Tuning a minibinder against a rubrerythrin domain

The starting design is a 91-residue minibinder that lays two helices across a largely helical face of its target, a rubrerythrin diiron-binding domain-containing protein from Alkalibaculum sporogenes. All structures and binding effects described here are computed, and none is measured.

Target: MNGGIFLNFNESTTCNNNYLPKLILDLEEYIQSELQDSAFYEELSAIAPTGISSELLLEFSDDEKIHAESLQTIYSKLKGRSYTPKPLLPVQINDFTQALIQRIEVETRDYKKYGKHYLDAPTNDLQDLFFSIRDIEAQHAMRIPILLEDLRDRVK

Starting binder: DLTEREMLELLVAIYDAIEFAFTNYLYRRRSDDDDDDDDDPSRRRRNRKRLKQFDKILDKIMDFLLGGPDDDDLKEIIKAALEFLDDLRRQ

The binder's first helix runs from the target's E149 and D150, past D135 and F131, to N124. An acidic loop leads into the second helix, which travels back along the target's L119, Y111 and M142. Nonpolar contacts fill much of the middle, flanked by salt bridges and hydrogen bonds. Each step mutates the best binder so far, called the parent, and is compared with it.

Does R48K improve or worsen binding? Neither; the prediction looks neutral. In the binder's second helix, R48 rests against the target's L119 and hydrogen-bonds to its backbone. Lysine keeps the nonpolar contact but loses the bond, and the binder's R44 loses one to the backbone of the target's P122. Neither bond seems essential, and the parent stays.

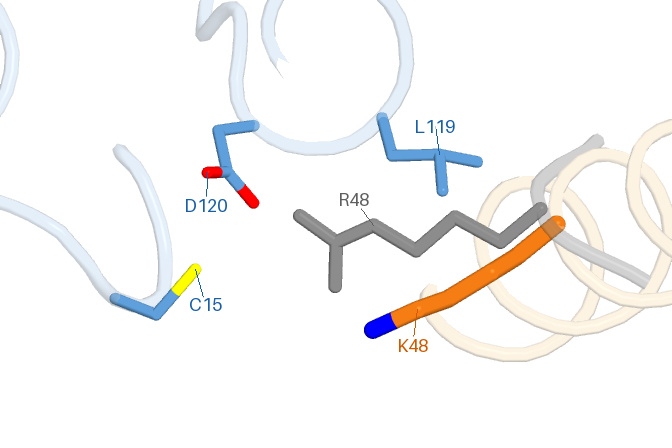
R48K beside the target's L119 and D120, with the old side chain gray, the new one orange and target residues blue. Only one of the repeated predictions is pictured each time, with dashes for its possible hydrogen bonds; a bond that most other predictions lack is treated as absent in the text.

Does L58I give a binder at least as good as the parent? No, its predicted binding falls short. L58, midway along the second helix, touches the target's Y111, A138 and M142, whereas isoleucine reaches only Y111. Branching next to the backbone probably gives it the wrong shape for this patch. A few new contacts along the first helix do not compensate, and the mutation is dropped.

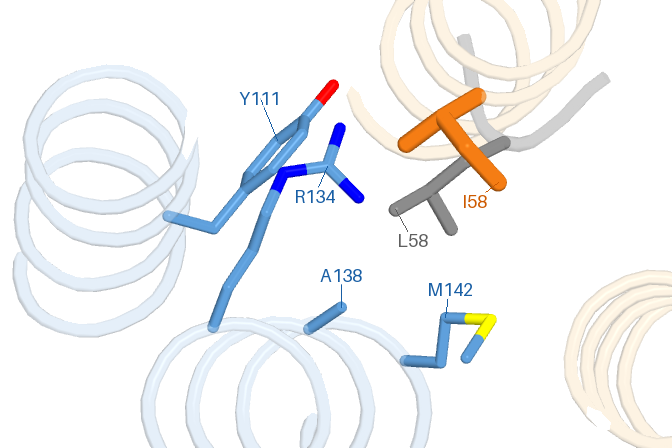
L58I among the target's Y111, A138 and M142.

What happens to affinity when L58F is introduced? Predicted affinity rises. Phenylalanine keeps all three of leucine's target partners, Y111, A138 and M142, and its broad ring plausibly fills the space between them more completely. The binder's D55 also gains a hydrogen bond to the target's Y111, although a few contacts elsewhere are lost. This variant becomes the parent.

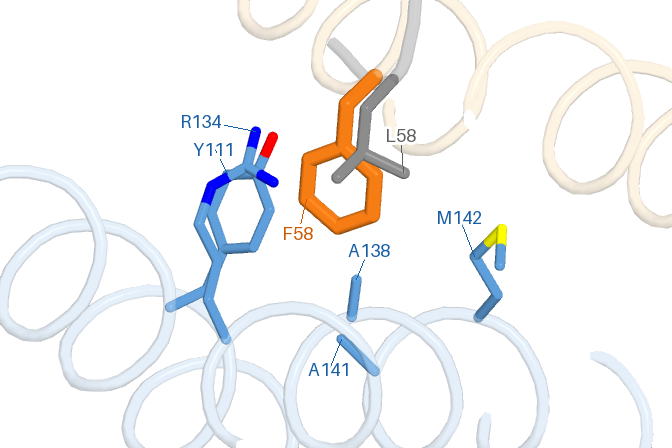
L58F with the target's Y111, A138, A141 and M142.

Is L26W likely to improve, impair or maintain binding? It is predicted to impair it severely. L26, in the first helix, nestles against the target's aromatic Y118 and F131. Tryptophan only grazes Y118, Q127 and D128, and the binder's Y15 loses its hydrogen bond to the target's D135. The large ring probably cannot fit where leucine sits and disturbs the wider interface. Leucine stays.

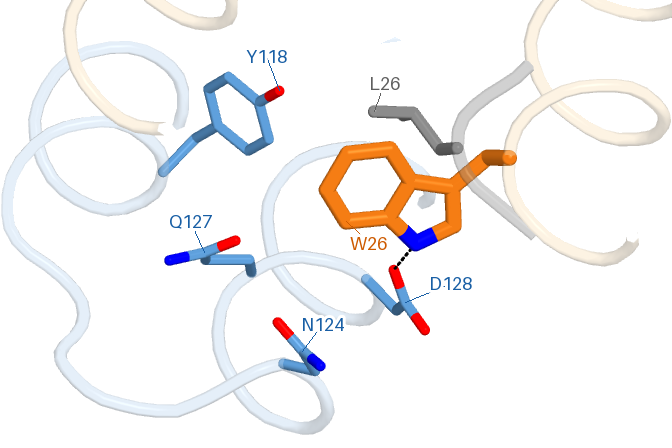
L26W near the target's Y118, Q127 and D128, with the old binder laid onto the new pose.

How would you characterise the effect of D16T+F58Y? It is unfavourable: modelled binding suffers. In the first helix, threonine gives up the hydrogen bond from D16 to the target's Q139. At position 58, tyrosine bonds to the target's T108 and still touches Y111 and A138, but leaves M142. Losing M142 echoes L58I, though either mutation could be responsible here. Neither is kept.

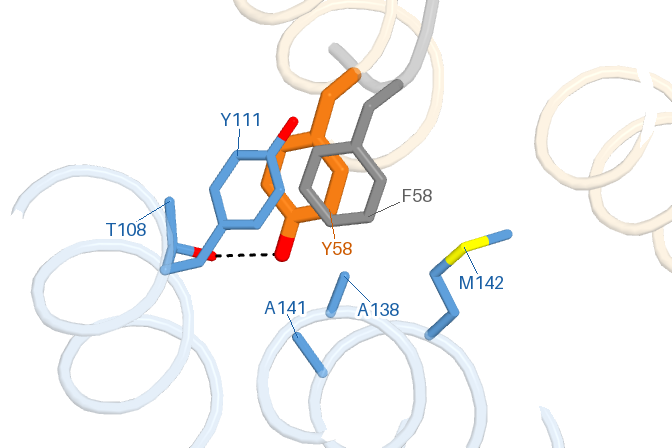
F58Y with the target's T108, Y111, A138 and M142.

Would R30V+R48F be worth keeping? No, predicted binding declines sharply. R30, in the first helix, has a hydrogen bond to the target's N124 and a salt bridge to D128; valine merely touches N124. In this parent R48 forms a salt bridge with the target's D120, which phenylalanine loses while staying against L119. Removing two positive charges beside acidic partners is a plausible cause, but their shares cannot be separated. The parent stands.

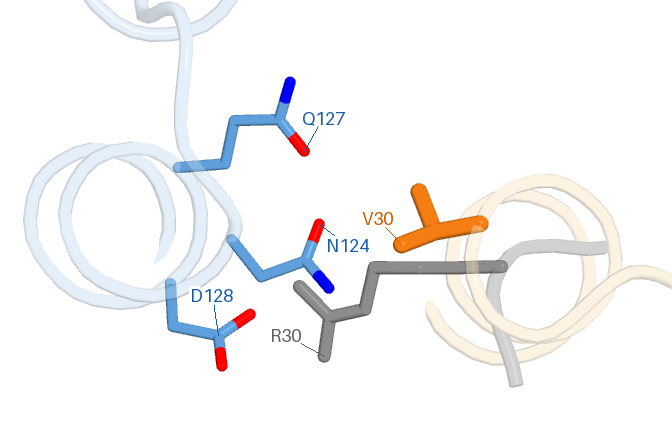
R30V facing the target's N124, Q127 and D128.

Does L26I help or hurt binding? Neither, according to the prediction. Isoleucine keeps this first-helix position against the target's F131 and lets go of Y118. Set beside the tryptophan result, this suggests that a side chain of leucine's size matters more than touching both rings. The mutation is not adopted.

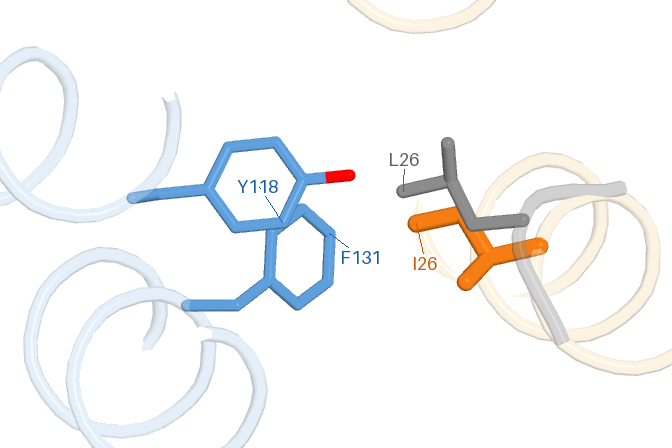
L26I beside the target's Y118 and F131.

Can E4T+E19N match the parent? Yes, and it is predicted to surpass it. Both first-helix glutamates sit near like charges, E4 by the target's E149 and E19 by its D135. Now T4 lies against E149 and N19 hydrogen-bonds to D135, while the binder's R5 and V12 gain contacts nearby. Relief of charge repulsion is the likely explanation, though neither mutation is tested alone. Both pass into the new parent.

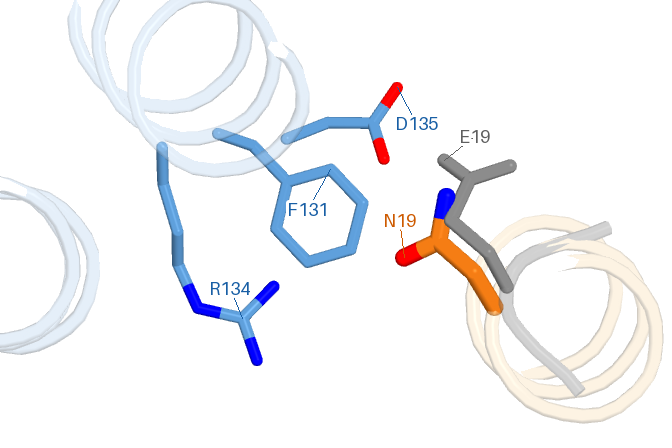
E19N with the target's F131, R134 and D135.

What does R5I+T23A do to affinity? Computed affinity holds steady. Near the start of the first helix, isoleucine trades R5's salt bridge with the target's D150 and its contact with I146 for simple contact with E149 and D150. Farther along, A23 settles against the target's F131, which threonine only brushes. The binder's R48 also loses its salt bridge. Gains and losses may cancel, or each may be small. The parent is unchanged.

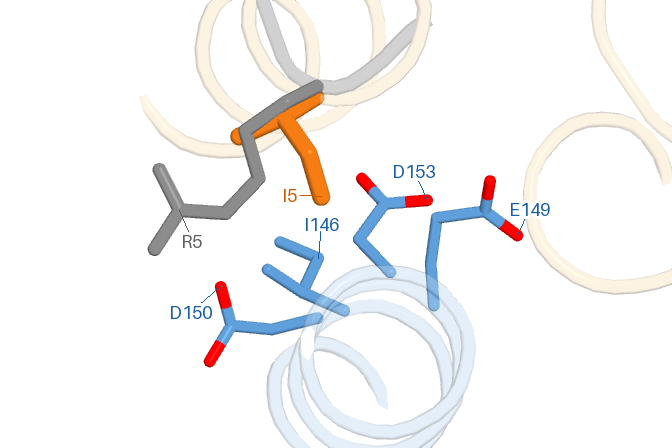
R5I near the target's I146, E149 and D150.

Should we expect L65M to improve, impair or maintain binding? It is predicted to improve it. Late in the second helix, L65 touches the target's M142 and P145. Methionine, longer and more flexible, keeps both and also reaches I146, which probably covers this nonpolar patch better. Elsewhere the binder's F54 gains the target's Y111, while R5 and I61 each lose a contact. M65 is carried forward.

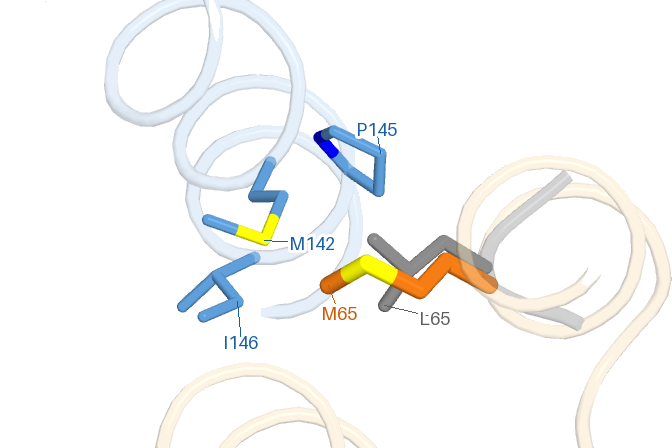
L65M against the target's M142, P145 and I146.

What is the effect of D40E? It is neutral: predicted binding is unaltered. This position lies in the binder's acidic loop, where neither aspartate nor glutamate makes lasting contact with the target. A new hydrogen bond from the binder's R44 to the backbone of the target's A121 brings no evident benefit, and D40 remains.

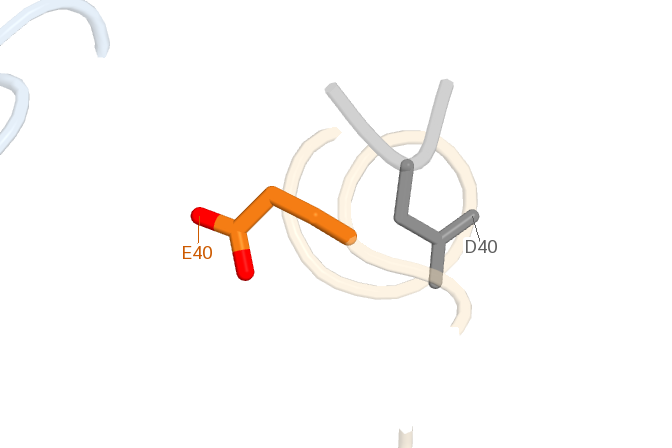
D40E, with no target residue close enough to be drawn.

Would R48K be worth adopting in the current parent? Not especially; predicted binding barely changes. Lysine again stays against the target's L119, this time giving up arginine's salt bridge to D120. That bridge appears dispensable, at least while the position remains positive. This points toward R30 as a source of the earlier R30V+R48F loss, without clearing phenylalanine at 48. Arginine stays.

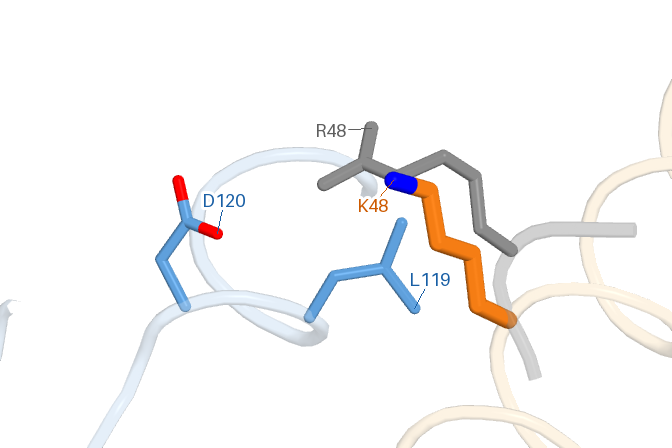
R48K beside the target's L119 and D120.

Does L8I strengthen or weaken binding? It weakens it in the model. L8, early in the first helix, lies against the target's I146 and E149. Isoleucine shifts to P145 and I146, while the binder's M65 loses I146 and R5 sits less closely against the target's D150. The altered branching seems to upset how neighbouring side chains fit together, so leucine is retained.

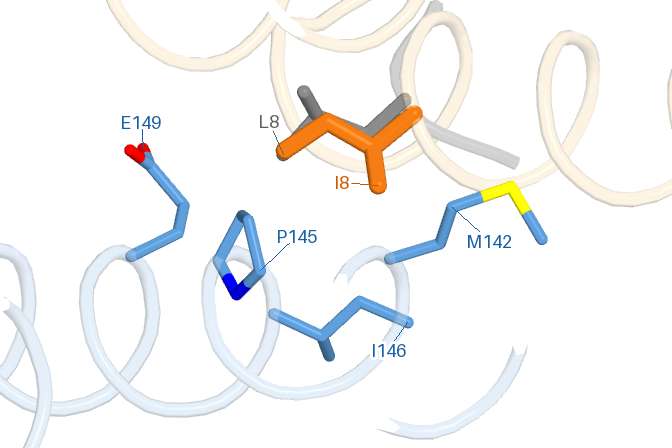
L8I with the target's P145, I146 and E149.

Is the D36E variant at least the parent's equal? Yes, it is predicted to match it. In the binder's loop, D36 only skims the target's P122, and glutamate finds no stable partner. Elsewhere the binder's R44 gains a backbone hydrogen bond and F54 loses the target's Y111. Lengthening a peripheral acid seems to matter little, and the parent is kept.

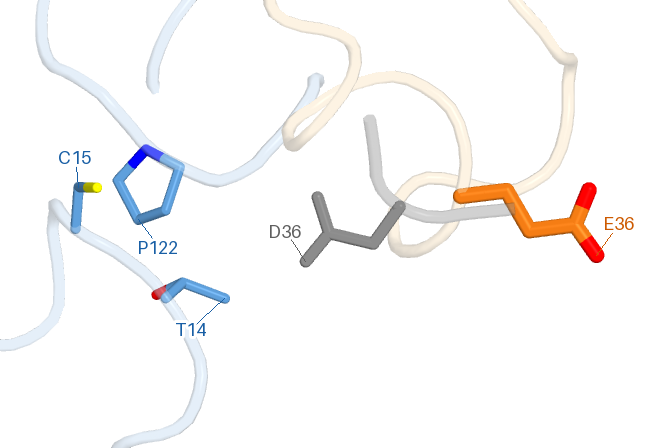
D36E near the target's T14, C15 and P122.

How does affinity respond to F22L+R43Y? It is expected to stay level. Leucine preserves the contact that F22, in the first helix, makes with the target's F131, suggesting that an aromatic ring is optional there. In the second helix, R43 has no steady partner in this parent, and tyrosine only glances off the target's Q127. Neither mutation is taken up.

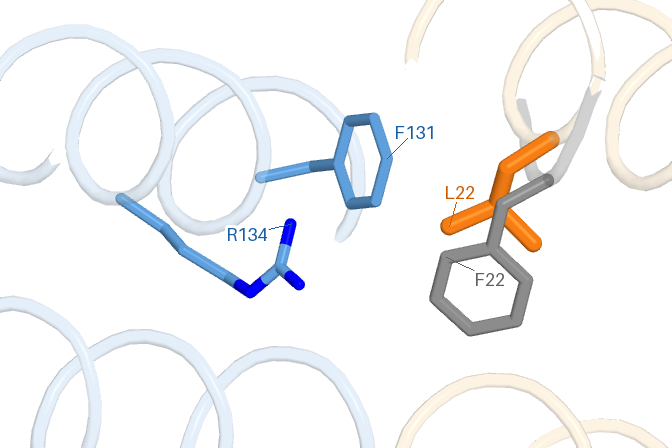
F22L beside the target's F131 and R134.

Is F22L+D34E likely to improve, impair or maintain binding? It is predicted to maintain it. L22 again meets the target's F131, and loop position 34 makes no consistent target contact with either acid. The binder's F54 slips off the target's Y111 at no apparent cost. This supports the view that position 22 accepts either nonpolar side chain, and the parent stays.

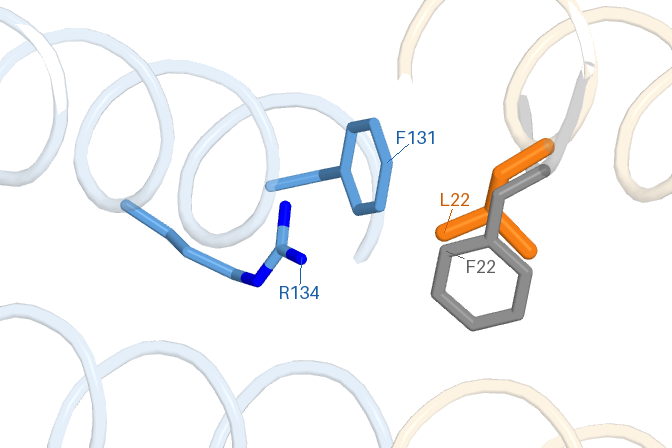
F22L with the target's F131 and R134.

The best design overall carries E4T+E19N+L58F+L65M. It is predicted to bind far better than the starting design, and its interface is modelled with confidence.

Final binder: DLTTREMLELLVAIYDAINFAFTNYLYRRRSDDDDDDDDDPSRRRRNRKRLKQFDKIFDKIMDFMLGGPDDDDLKEIIKAALEFLDDLRRQ

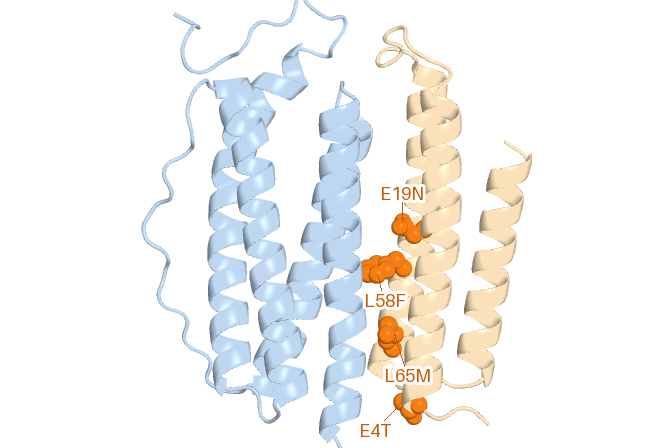
The whole final complex, with the target pale blue, the binder pale orange and side chains that differ from the start shown as orange spheres.

What does this target want from a binder? The predictions favour well-fitted nonpolar side chains along the target's Y111, A138, M142, P145 and I146: phenylalanine at binder position 58, methionine at 65 and leucine at 8. Against the target's F131, they favour a medium-sized aliphatic residue at binder position 26 and accept phenylalanine or leucine at 22. They disfavour isoleucine at 8 or 58 and, strongly, tryptophan at 26.

Around that core, the predictions favour neutral polar residues over glutamate opposite the target's E149 and D135, as the binder's T4 and N19 show together. The binder's Y15 also bonds to D135, and D55 and D59 pair with the target's R134 and K112, though these three are never mutated. Evidence from paired mutations argues for keeping the binder's D16 and R30 with their polar partners, and for avoiding D16T+F58Y and especially R30V+R48F. Binder position 48 takes arginine or lysine, and swapping one acid for another in the loop makes little predicted difference.